Small helical targets like this one pose an awkward chemical problem. The site pairs a greasy patch, centred on one phenylalanine, with a rim of acidic side chains, so a binder has to be oily in the middle and polar or positive at the edge. The target is a DUF1127 domain-containing protein from Sedimentitalea, and the binder is a nanobody, numbered sequentially along the chain. Structures and outcomes here are all computed; nothing has been measured at the bench.

Target: MTHALTLPFEGLGLVHRLIAGFKAAQARRAAFNRAYAELQMLSDRELMEFGLHRSDLVDLARDQAEQA

Starting nanobody: QVQLVESGGGVVQAGGSLRLSCAASGSIRDAYAAAWYRQAPGNVRRLVAAISGGGRTINYEDSVRGRFTISRDNAENTVSLQMNSLKPEDTAIYYCNVLSYSYSAGRLSTSWGQGTQVTVSS

Predicted complex (target, then binder):
Amino acid sequence: MTHALTLPFEGLGLVHRLIAGFKAAQARRAAFNRAYAELQMLSDRELMEFGLHRSDLVDLARDQAEQA
Amino acid sequence: QVQLVESGGGVVQAGGSLRLSCAASGSIRDAYAAAWYRQAPGNVRRLVAAISGGGRTINYEDSVRGRFTISRDNAENTVSLQMNSLKPEDTAIYYCNVLSYSYSAGRLSTSWGQGTQVTVSS
Repeated sequence: MTHALTLPFEGLGLVHRLIAGFKAAQARRAAFNRAYAELQMLSDRELMEFGLHRSDLVDLARDQAEQA
Repeated sequence: QVQLVESGGGVVQAGGSLRLSCAASGSIRDAYAAAWYRQAPGNVRRLVAAISGGGRTINYEDSVRGRFTISRDNAENTVSLQMNSLKPEDTAIYYCNVLSYSYSAGRLSTSWGQGTQVTVSS
């Protein structure tokens, strides 16, 4: 009895923390995907004129995601 | 639309220091990247330093690495370039540049300032 009652309360608290963590991870993923898609729309010429290489875009997208 | 104004340029002796500042009219918090470029007389505009929107990625032209420091301050809405150990070959017009989303263009686009002159005398 006590064991079963304890498990629901611990499980509920853990579930809430997991859901919050999942939502935060989804937000970072969404921010990354959005930024990466926008950056990939730039042509090689446009990237060069801004001083970027296509290899830099992952780092820029990750940077945007970390601000999410 | 972000509008940019550079300041802090001037004339300085070799070995001296200057701090350039780029003030934005819109928030640079949403910018993907900001950079400083320079254009010496008779040359094309070239990248000097770049910093990502959140500041996690920083790049420098080899000739300025260790002497120049790019930074951004979202609270002040500025991008700065601290220039130390200046050399005559650093003489140029310095331009600020920001890469951000433009809703009117439906894509990322760049914004440029009008430039600030830096002259390093020997």

In the starting model, CDR3 covers the greasy patch: L99 sits on the target's L42 and F50, and L108 on E38, L39 and L42. CDR2 handles the acidic rim, mostly D63 and E66. CDR1 lies by A35, L39 and Q64. Each variant below is compared with the baseline, meaning the best design so far.

### G55R + L99I

G55 in CDR2 only grazes the target's D63, while L99 in CDR3 rests on L42 and F50. For the G55R, L99I variant, the predicted binding affinity holds steady, so the baseline stays. I99 keeps both of the leucine's contacts, and R55 still only grazes D63. Y101 loses its contact with E38. Leucine and isoleucine are probably close enough in size and greasiness to swap here.

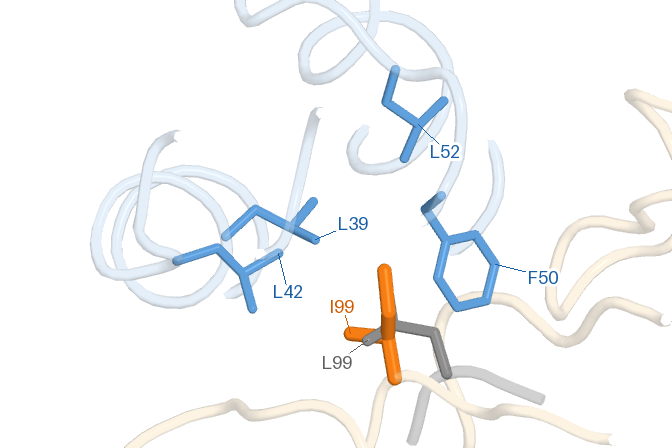
L99I in close-up, with the old side chain in gray, the new one in orange and the target's L39, L42, F50 and L52 in blue. Each close-up shows one of several predicted models, with close polar atoms joined by dashes; a bond that most other predictions lack is treated as absent in the text.

### L99P + L108D

Both substitutions are in CDR3, and both old leucines sit on the greasy patch, L108 reaching E38 as well. It would seem that L99P with L108D leaves predicted affinity where it was; the baseline is unchanged. P99 keeps F50 only, D108 finds no lasting partner, and the pose shifts. Y32 picks up L42 and L52 but gives up A35 and Q64, while Y103 reaches E38. Those new tyrosine contacts may offset the lost leucine ones.

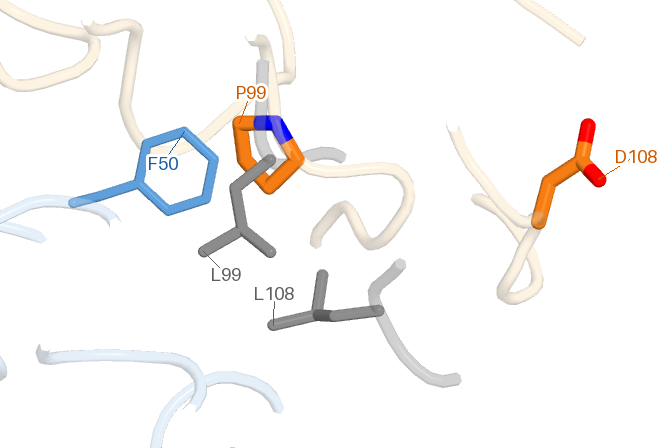
L99P and L108D in close-up, with the old binder laid onto the new pose and the target's F50 drawn.

### L99A + Y101G

This variant trims CDR3: L99 touches L42 and F50, and Y101 lies against E38. What L99A and Y101G produce, where the target is concerned, is predicted to be unaltered binding, and the baseline stands. A99 still meets F50, but G101 hardly reaches E38. R56 loses its backbone H-bond to D63 and its contact with E66, and ends up near the like-charged R62 of the target. On contacts alone I'd expect a loss, so they don't explain this result.

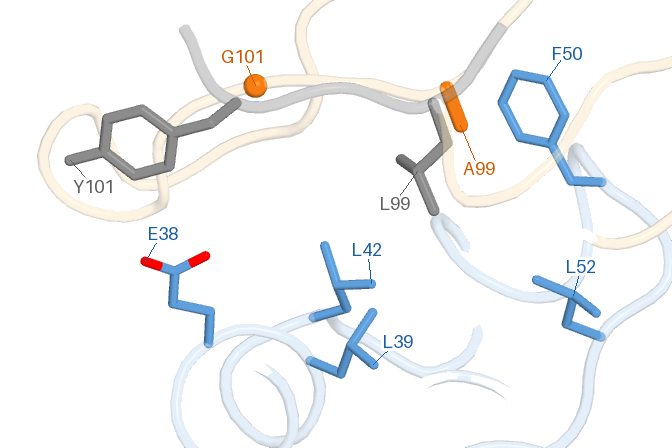
L99A and Y101G in close-up, beside the target's E38, L39, L42, F50 and L52.

### A31V + G55S + L99W

A31 in CDR1 makes a backbone H-bond to Q64, G55 grazes D63, and L99 covers L42 and F50. The binder bearing A31V, G55S and L99W is predicted to engage the target less tightly than the baseline does, so none of the three is kept. The model doesn't settle on a pose worth reading, which leaves no new contacts to discuss. Tryptophan is much bulkier than leucine and may not fit, but three substitutions changed at once.

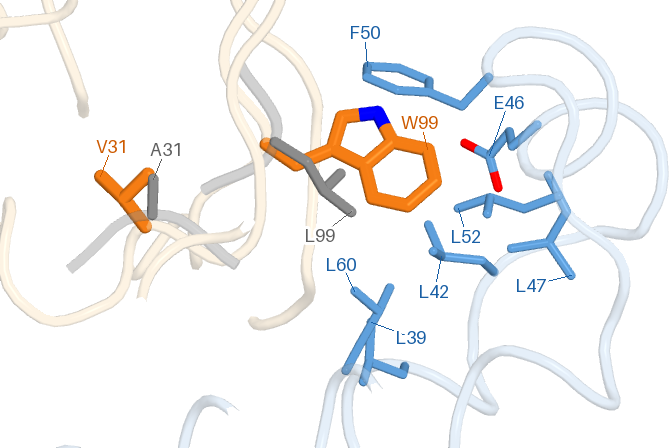
L99W and A31V in close-up, with target residues including L42, F50 and L52.

### L99Y + T110S

L99 has its usual place on L42 and F50, and T110, also in CDR3, touches F50 too. Flagging L99Y with T110S: probably looser than the baseline, by prediction, so the baseline carries on. Again the modelled pose is too uncertain to assign contacts. Tyrosine brings both bulk and a polar hydroxyl to a greasy spot, a plausible cause, though T110S could contribute.

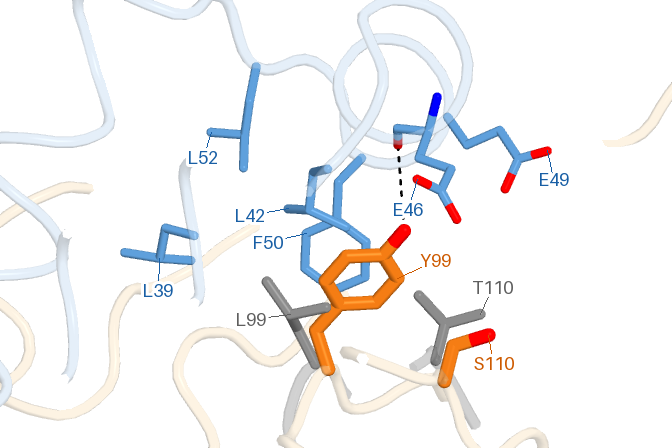
L99Y and T110S in close-up, with target residues including L42, E46, F50 and L52.

### D30E + G53R

D30 in CDR1 has no steady contact, while G53 in CDR2 gives D63 a backbone H-bond. For the D30E, G53R variant, predicted affinity holds steady, and the baseline stays. E30 gains a backbone H-bond to Q64 just as neighbouring A31 loses its own. R53 swaps the D63 bond for contact with Q67, and R56 loses touch with E66. This looks like a trade of roughly equal contacts.

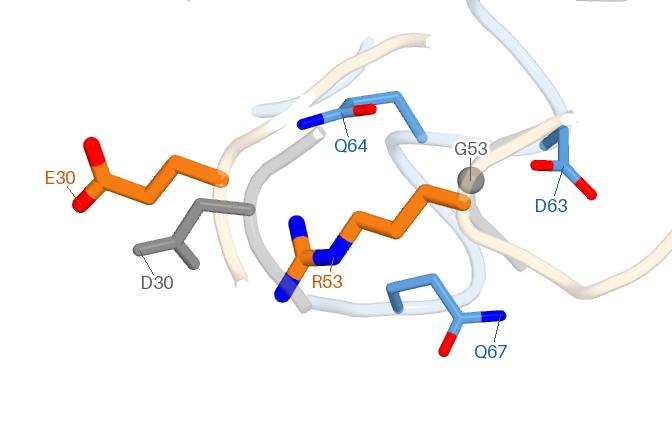
G53R and D30E in close-up, next to the target's D63, Q64 and Q67.

### R56K + T57I

R56 in CDR2 makes a backbone H-bond to D63 and lies against D63 and E66; its neighbour T57 only brushes D59. It would seem that R56K with T57I leaves predicted affinity for the target much higher. Both substitutions are carried forward. K56 stays on D63 and forms a salt bridge with E66, I57 settles on D59 and L60, and A50 now touches F50. A31 loses its backbone H-bond to Q64. The likely reason is a positive charge paired with E66 plus a greasier neighbour on L60, but the two aren't separated.

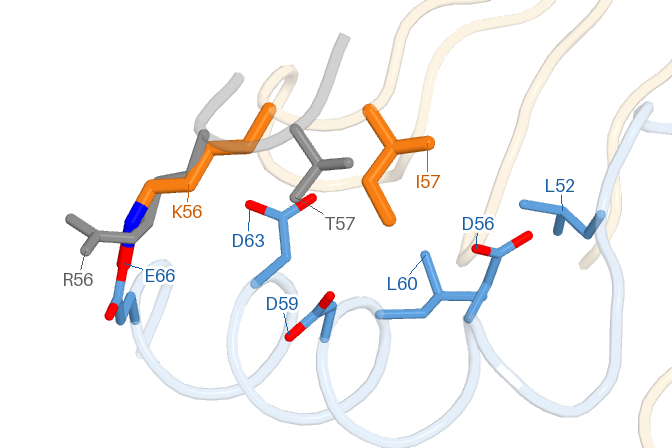
R56K and T57I in close-up, with target residues including D59, L60, D63 and E66.

### G54E + G55E + K56S

All three sit in CDR2. G54 gives D63 a backbone H-bond, G55 grazes D63, and K56 holds D63 and E66. What G54E, G55E and K56S produce, where the target is concerned, is predicted to be weaker binding, so the baseline stays. E54 lies against D63 and H-bonds to Q67, E55 has no steady contact, and S56 H-bonds to D63. S52 loses its H-bond to D63, and I57 moves off D59 and L60 onto L52 and D56. Adding acids and removing a positive charge beside an acidic rim probably hurts.

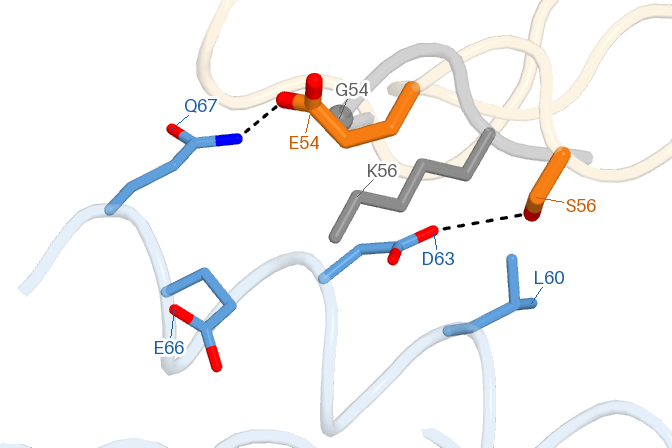
K56S and G54E in close-up, beside the target's L60, D63, E66 and Q67.

### A34P + L108A

A34 in CDR1 just skims F50, and L108 covers E38, L39 and L42. The binder bearing A34P and L108A is predicted to engage the target less tightly than the baseline does, and neither substitution is kept. P34 touches nothing steadily, while A108 shifts to E46, with a backbone H-bond. A50 and T110 both lose F50. The lost leucine contacts might matter, but L108D lost them too without a predicted penalty, so the cause is open.

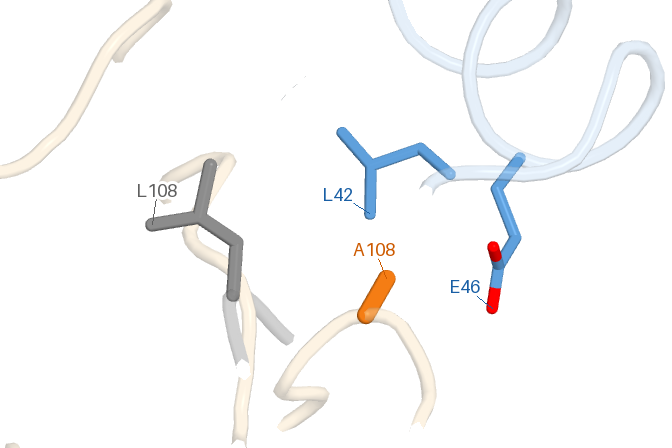
L108A in close-up, with the old binder laid onto the new pose and the target's L42 and E46 drawn.

### Y32F + L108N

Y32 in CDR1 lies on A35, L39 and Q64; L108 is on E38, L39 and L42. Flagging Y32F with L108N: probably tighter than the baseline, by prediction, and both go forward. F32 keeps the tyrosine's contacts and adds E38. N108 gives up the greasy contacts for a backbone H-bond to E46. G53 and K56 gain backbone H-bonds to D63 and Y101 reaches M41, while A33 and A50 lose F50 and N59 loses its H-bond to the backbone of G51. The extra bonds to D63 may help, but neither substitution can claim the credit alone.

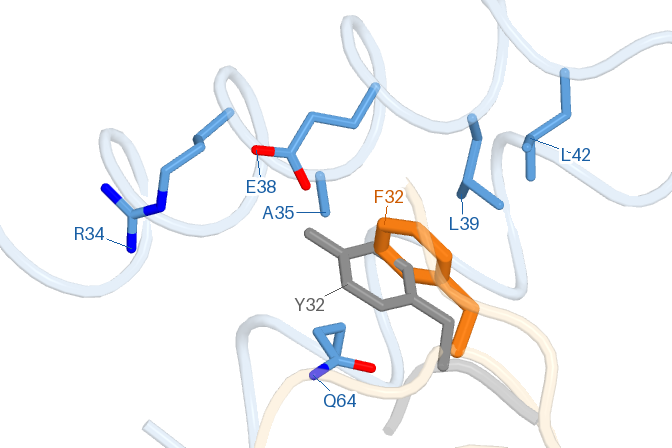
Y32F in close-up, with target residues including A35, E38, L39 and Q64.

### R29A + T110Q

The binder's R29, in CDR1, uses its backbone to H-bond Q64, and T110 now has no steady contact. For the R29A, T110Q variant, predicted affinity holds steady, so the baseline stays. A29 keeps the same backbone H-bond, and Q110 is as idle as the threonine was. That fits: neither old side chain was doing visible work at the interface.

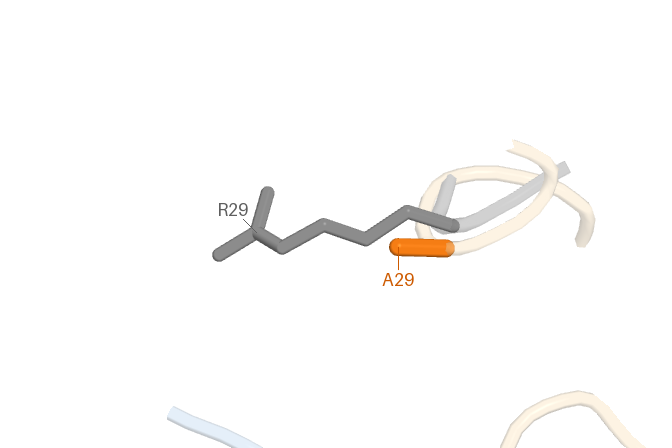
R29A in close-up, where no target residue is close enough to be drawn.

### I57S + N108L

I57 in CDR2 lies on D59 and L60, and N108 in CDR3 makes a backbone H-bond to E46. It would seem that I57S with N108L leaves predicted affinity far lower, and the baseline is untouched. S57 has no steady contact. L108 recovers E38, L39 and L42, and A33 and T110 regain F50, but G53 loses D63 and Y101 loses M41 and L42. Small, polar serine can't replace isoleucine's greasy contact, which is a likely part of the drop.

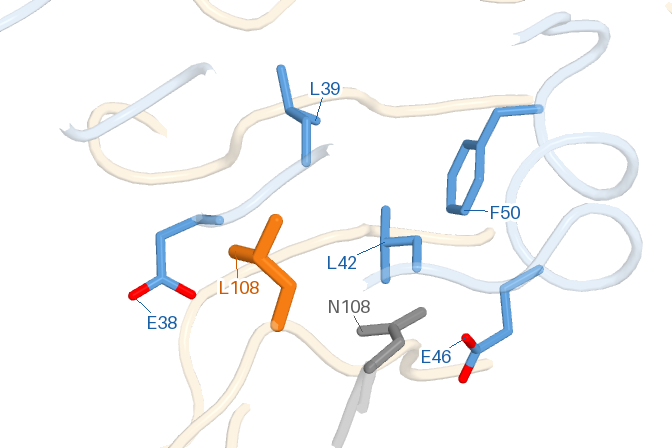
N108L in close-up, with target residues including E38, L39, L42 and E46.

### A34V + A35S + K56F

A34 skims F50 and A35 sits on it, both from CDR1, while K56 pairs with E66 and also bonds to D63. What A34V, A35S and K56F produce, where the target is concerned, is predicted to be much weaker binding; the baseline holds. There is no reliable pose to read. Phenylalanine can't supply lysine's charge to E66, a reasonable suspect, but the three aren't separated.

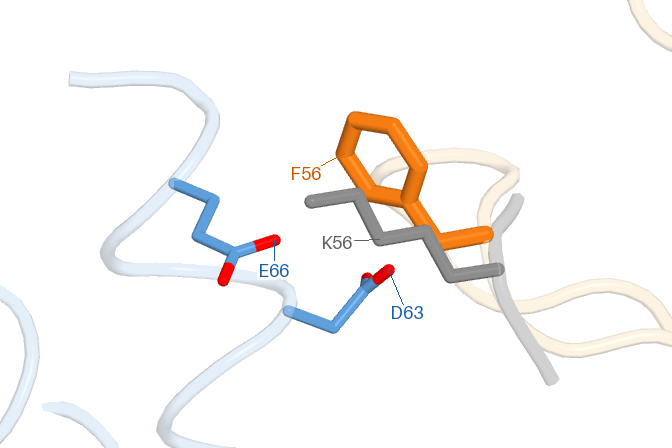
K56F in close-up, beside the target's D63 and E66.

### F32G + L99Y

F32 lies across A35, E38, L39 and Q64, and L99 covers L42 and F50. The binder bearing F32G and L99Y is predicted to engage the target far less tightly than the baseline does, so both are dropped. The pose is again unreliable. Glycine removes the whole aromatic ring, which probably costs a good deal, though L99Y also went with a predicted loss earlier.

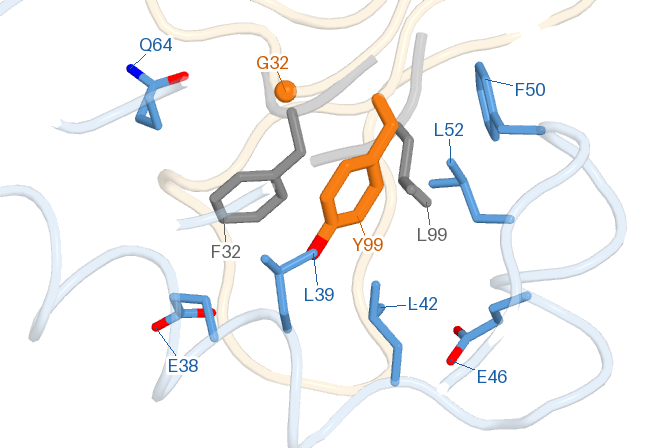
F32G and L99Y in close-up, with target residues including E38, L39, L42 and F50.

### G54S + L99F

G54 makes its backbone H-bond to D63, and L99 is in its usual spot on L42 and F50. Flagging G54S with L99F: probably far looser than the baseline, by prediction, which therefore remains. No contacts can be assigned with confidence. Phenylalanine is greasy like leucine but larger, so size may be the trouble at 99, unless G54S is to blame.

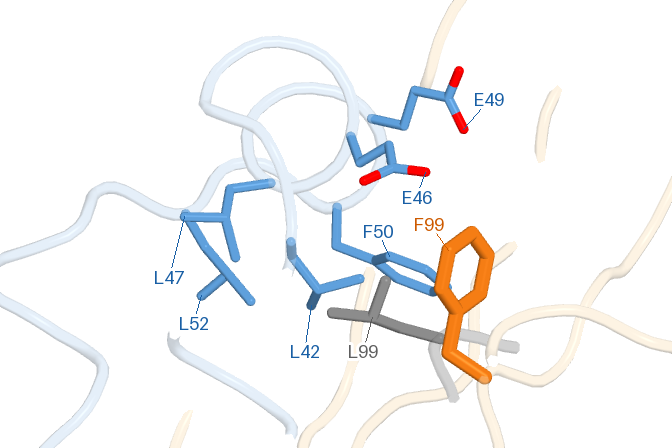
L99F in close-up, with target residues including L42, E46, F50 and L52.

### A35M + L99I

A35 in CDR1 and L99 in CDR3 both touch F50, and L99 also meets L42. For the A35M, L99I variant, predicted affinity declines sharply, and the baseline stays. The model gives no dependable pose. L99I came through level in the first variant, so the much bulkier methionine at 35 is the likelier culprit, though the baseline has changed since then.

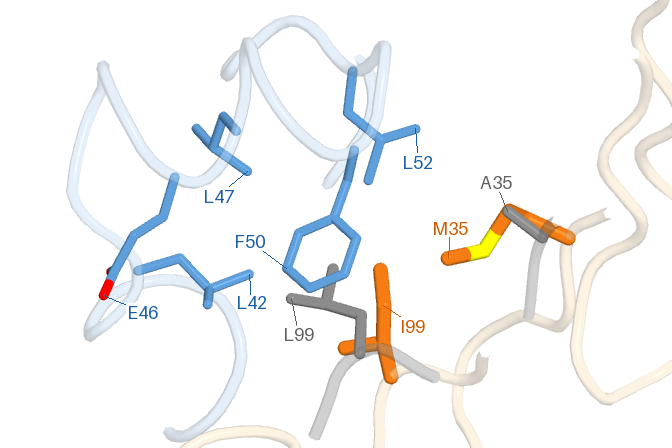
L99I and A35M in close-up, with target residues including L42, F50 and L52.

### F32Y + A33L + T110Q

F32 covers A35, E38, L39 and Q64; A33, next to it in CDR1, only grazes F50 and L52; T110 is idle. It would seem that F32Y, A33L and T110Q together leave predicted affinity higher, and all three are carried forward. Y32 keeps the ring's contacts and adds an H-bond to E38, L33 sits firmly on F50 and L52, and Q110 now reaches F50. G55 gains a backbone H-bond to D63, and N59 bonds to the backbone of F50 and G51. Y37 loses its contact with E49, Y101 loses L42, and N108 loses its backbone H-bond to E46. Leucine's extra greasy surface on F50 and L52 is a plausible contributor.

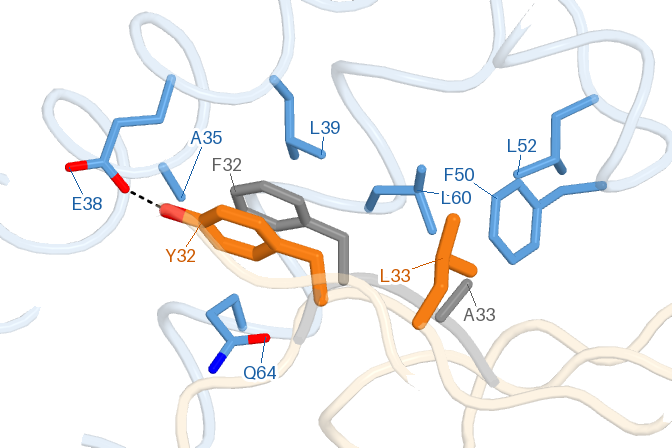
F32Y and A33L in close-up, with target residues including E38, L39, F50 and L52.

### The overall best, and what this target wants

The last variant is the overall best, predicted to bind far more tightly than the starting design. It differs by A33L, R56K, T57I, L108N and T110Q; position 32 is back to tyrosine.

Final nanobody: QVQLVESGGGVVQAGGSLRLSCAASGSIRDAYLAAWYRQAPGNVRRLVAAISGGGKIINYEDSVRGRFTISRDNAENTVSLQMNSLKPEDTAIYYCNVLSYSYSAGRNSQSWGQGTQVTVSS

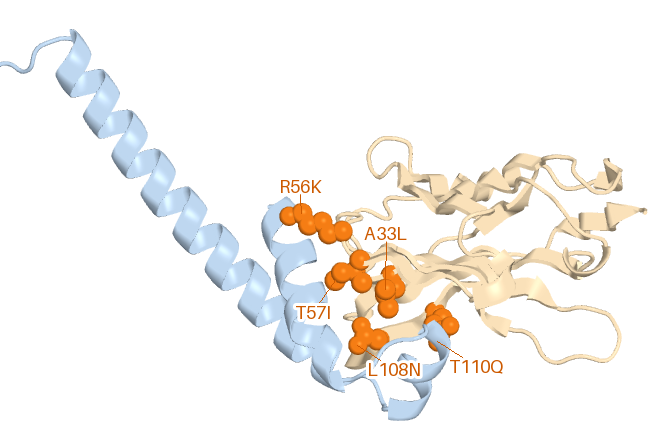
The whole final complex, with the target in pale blue, the binder in pale orange and the side chains that differ from the start as orange spheres.

For the greasy patch, the predictions favor a medium-sized oily residue at 99, on L42 and F50. Alanine, proline and isoleucine come through level early on, while tryptophan, tyrosine and phenylalanine all go with losses, always in company. Leucine at 33 looks useful against F50 and L52, and small alanines at 34 and 35 look safest. Position 32 seems to want an aromatic ring: tyrosine and phenylalanine both serve, and glycine appears in a large predicted loss.

At the acidic rim, they favor a positive side chain at 56, ideally lysine facing E66, beside a greasy isoleucine at 57 on D59 and L60. Glycines 53 to 55 offer backbone H-bonds to D63. Arginine at 53 or 55 is tolerated, but I'd avoid glutamates there.

Position 108 is the least settled. Asparagine is in the best design, yet aspartate comes out level and alanine worse, and every change there had a partner. Position 110 looks forgiving of glutamine. Treat all of this as hypotheses to test one substitution at a time.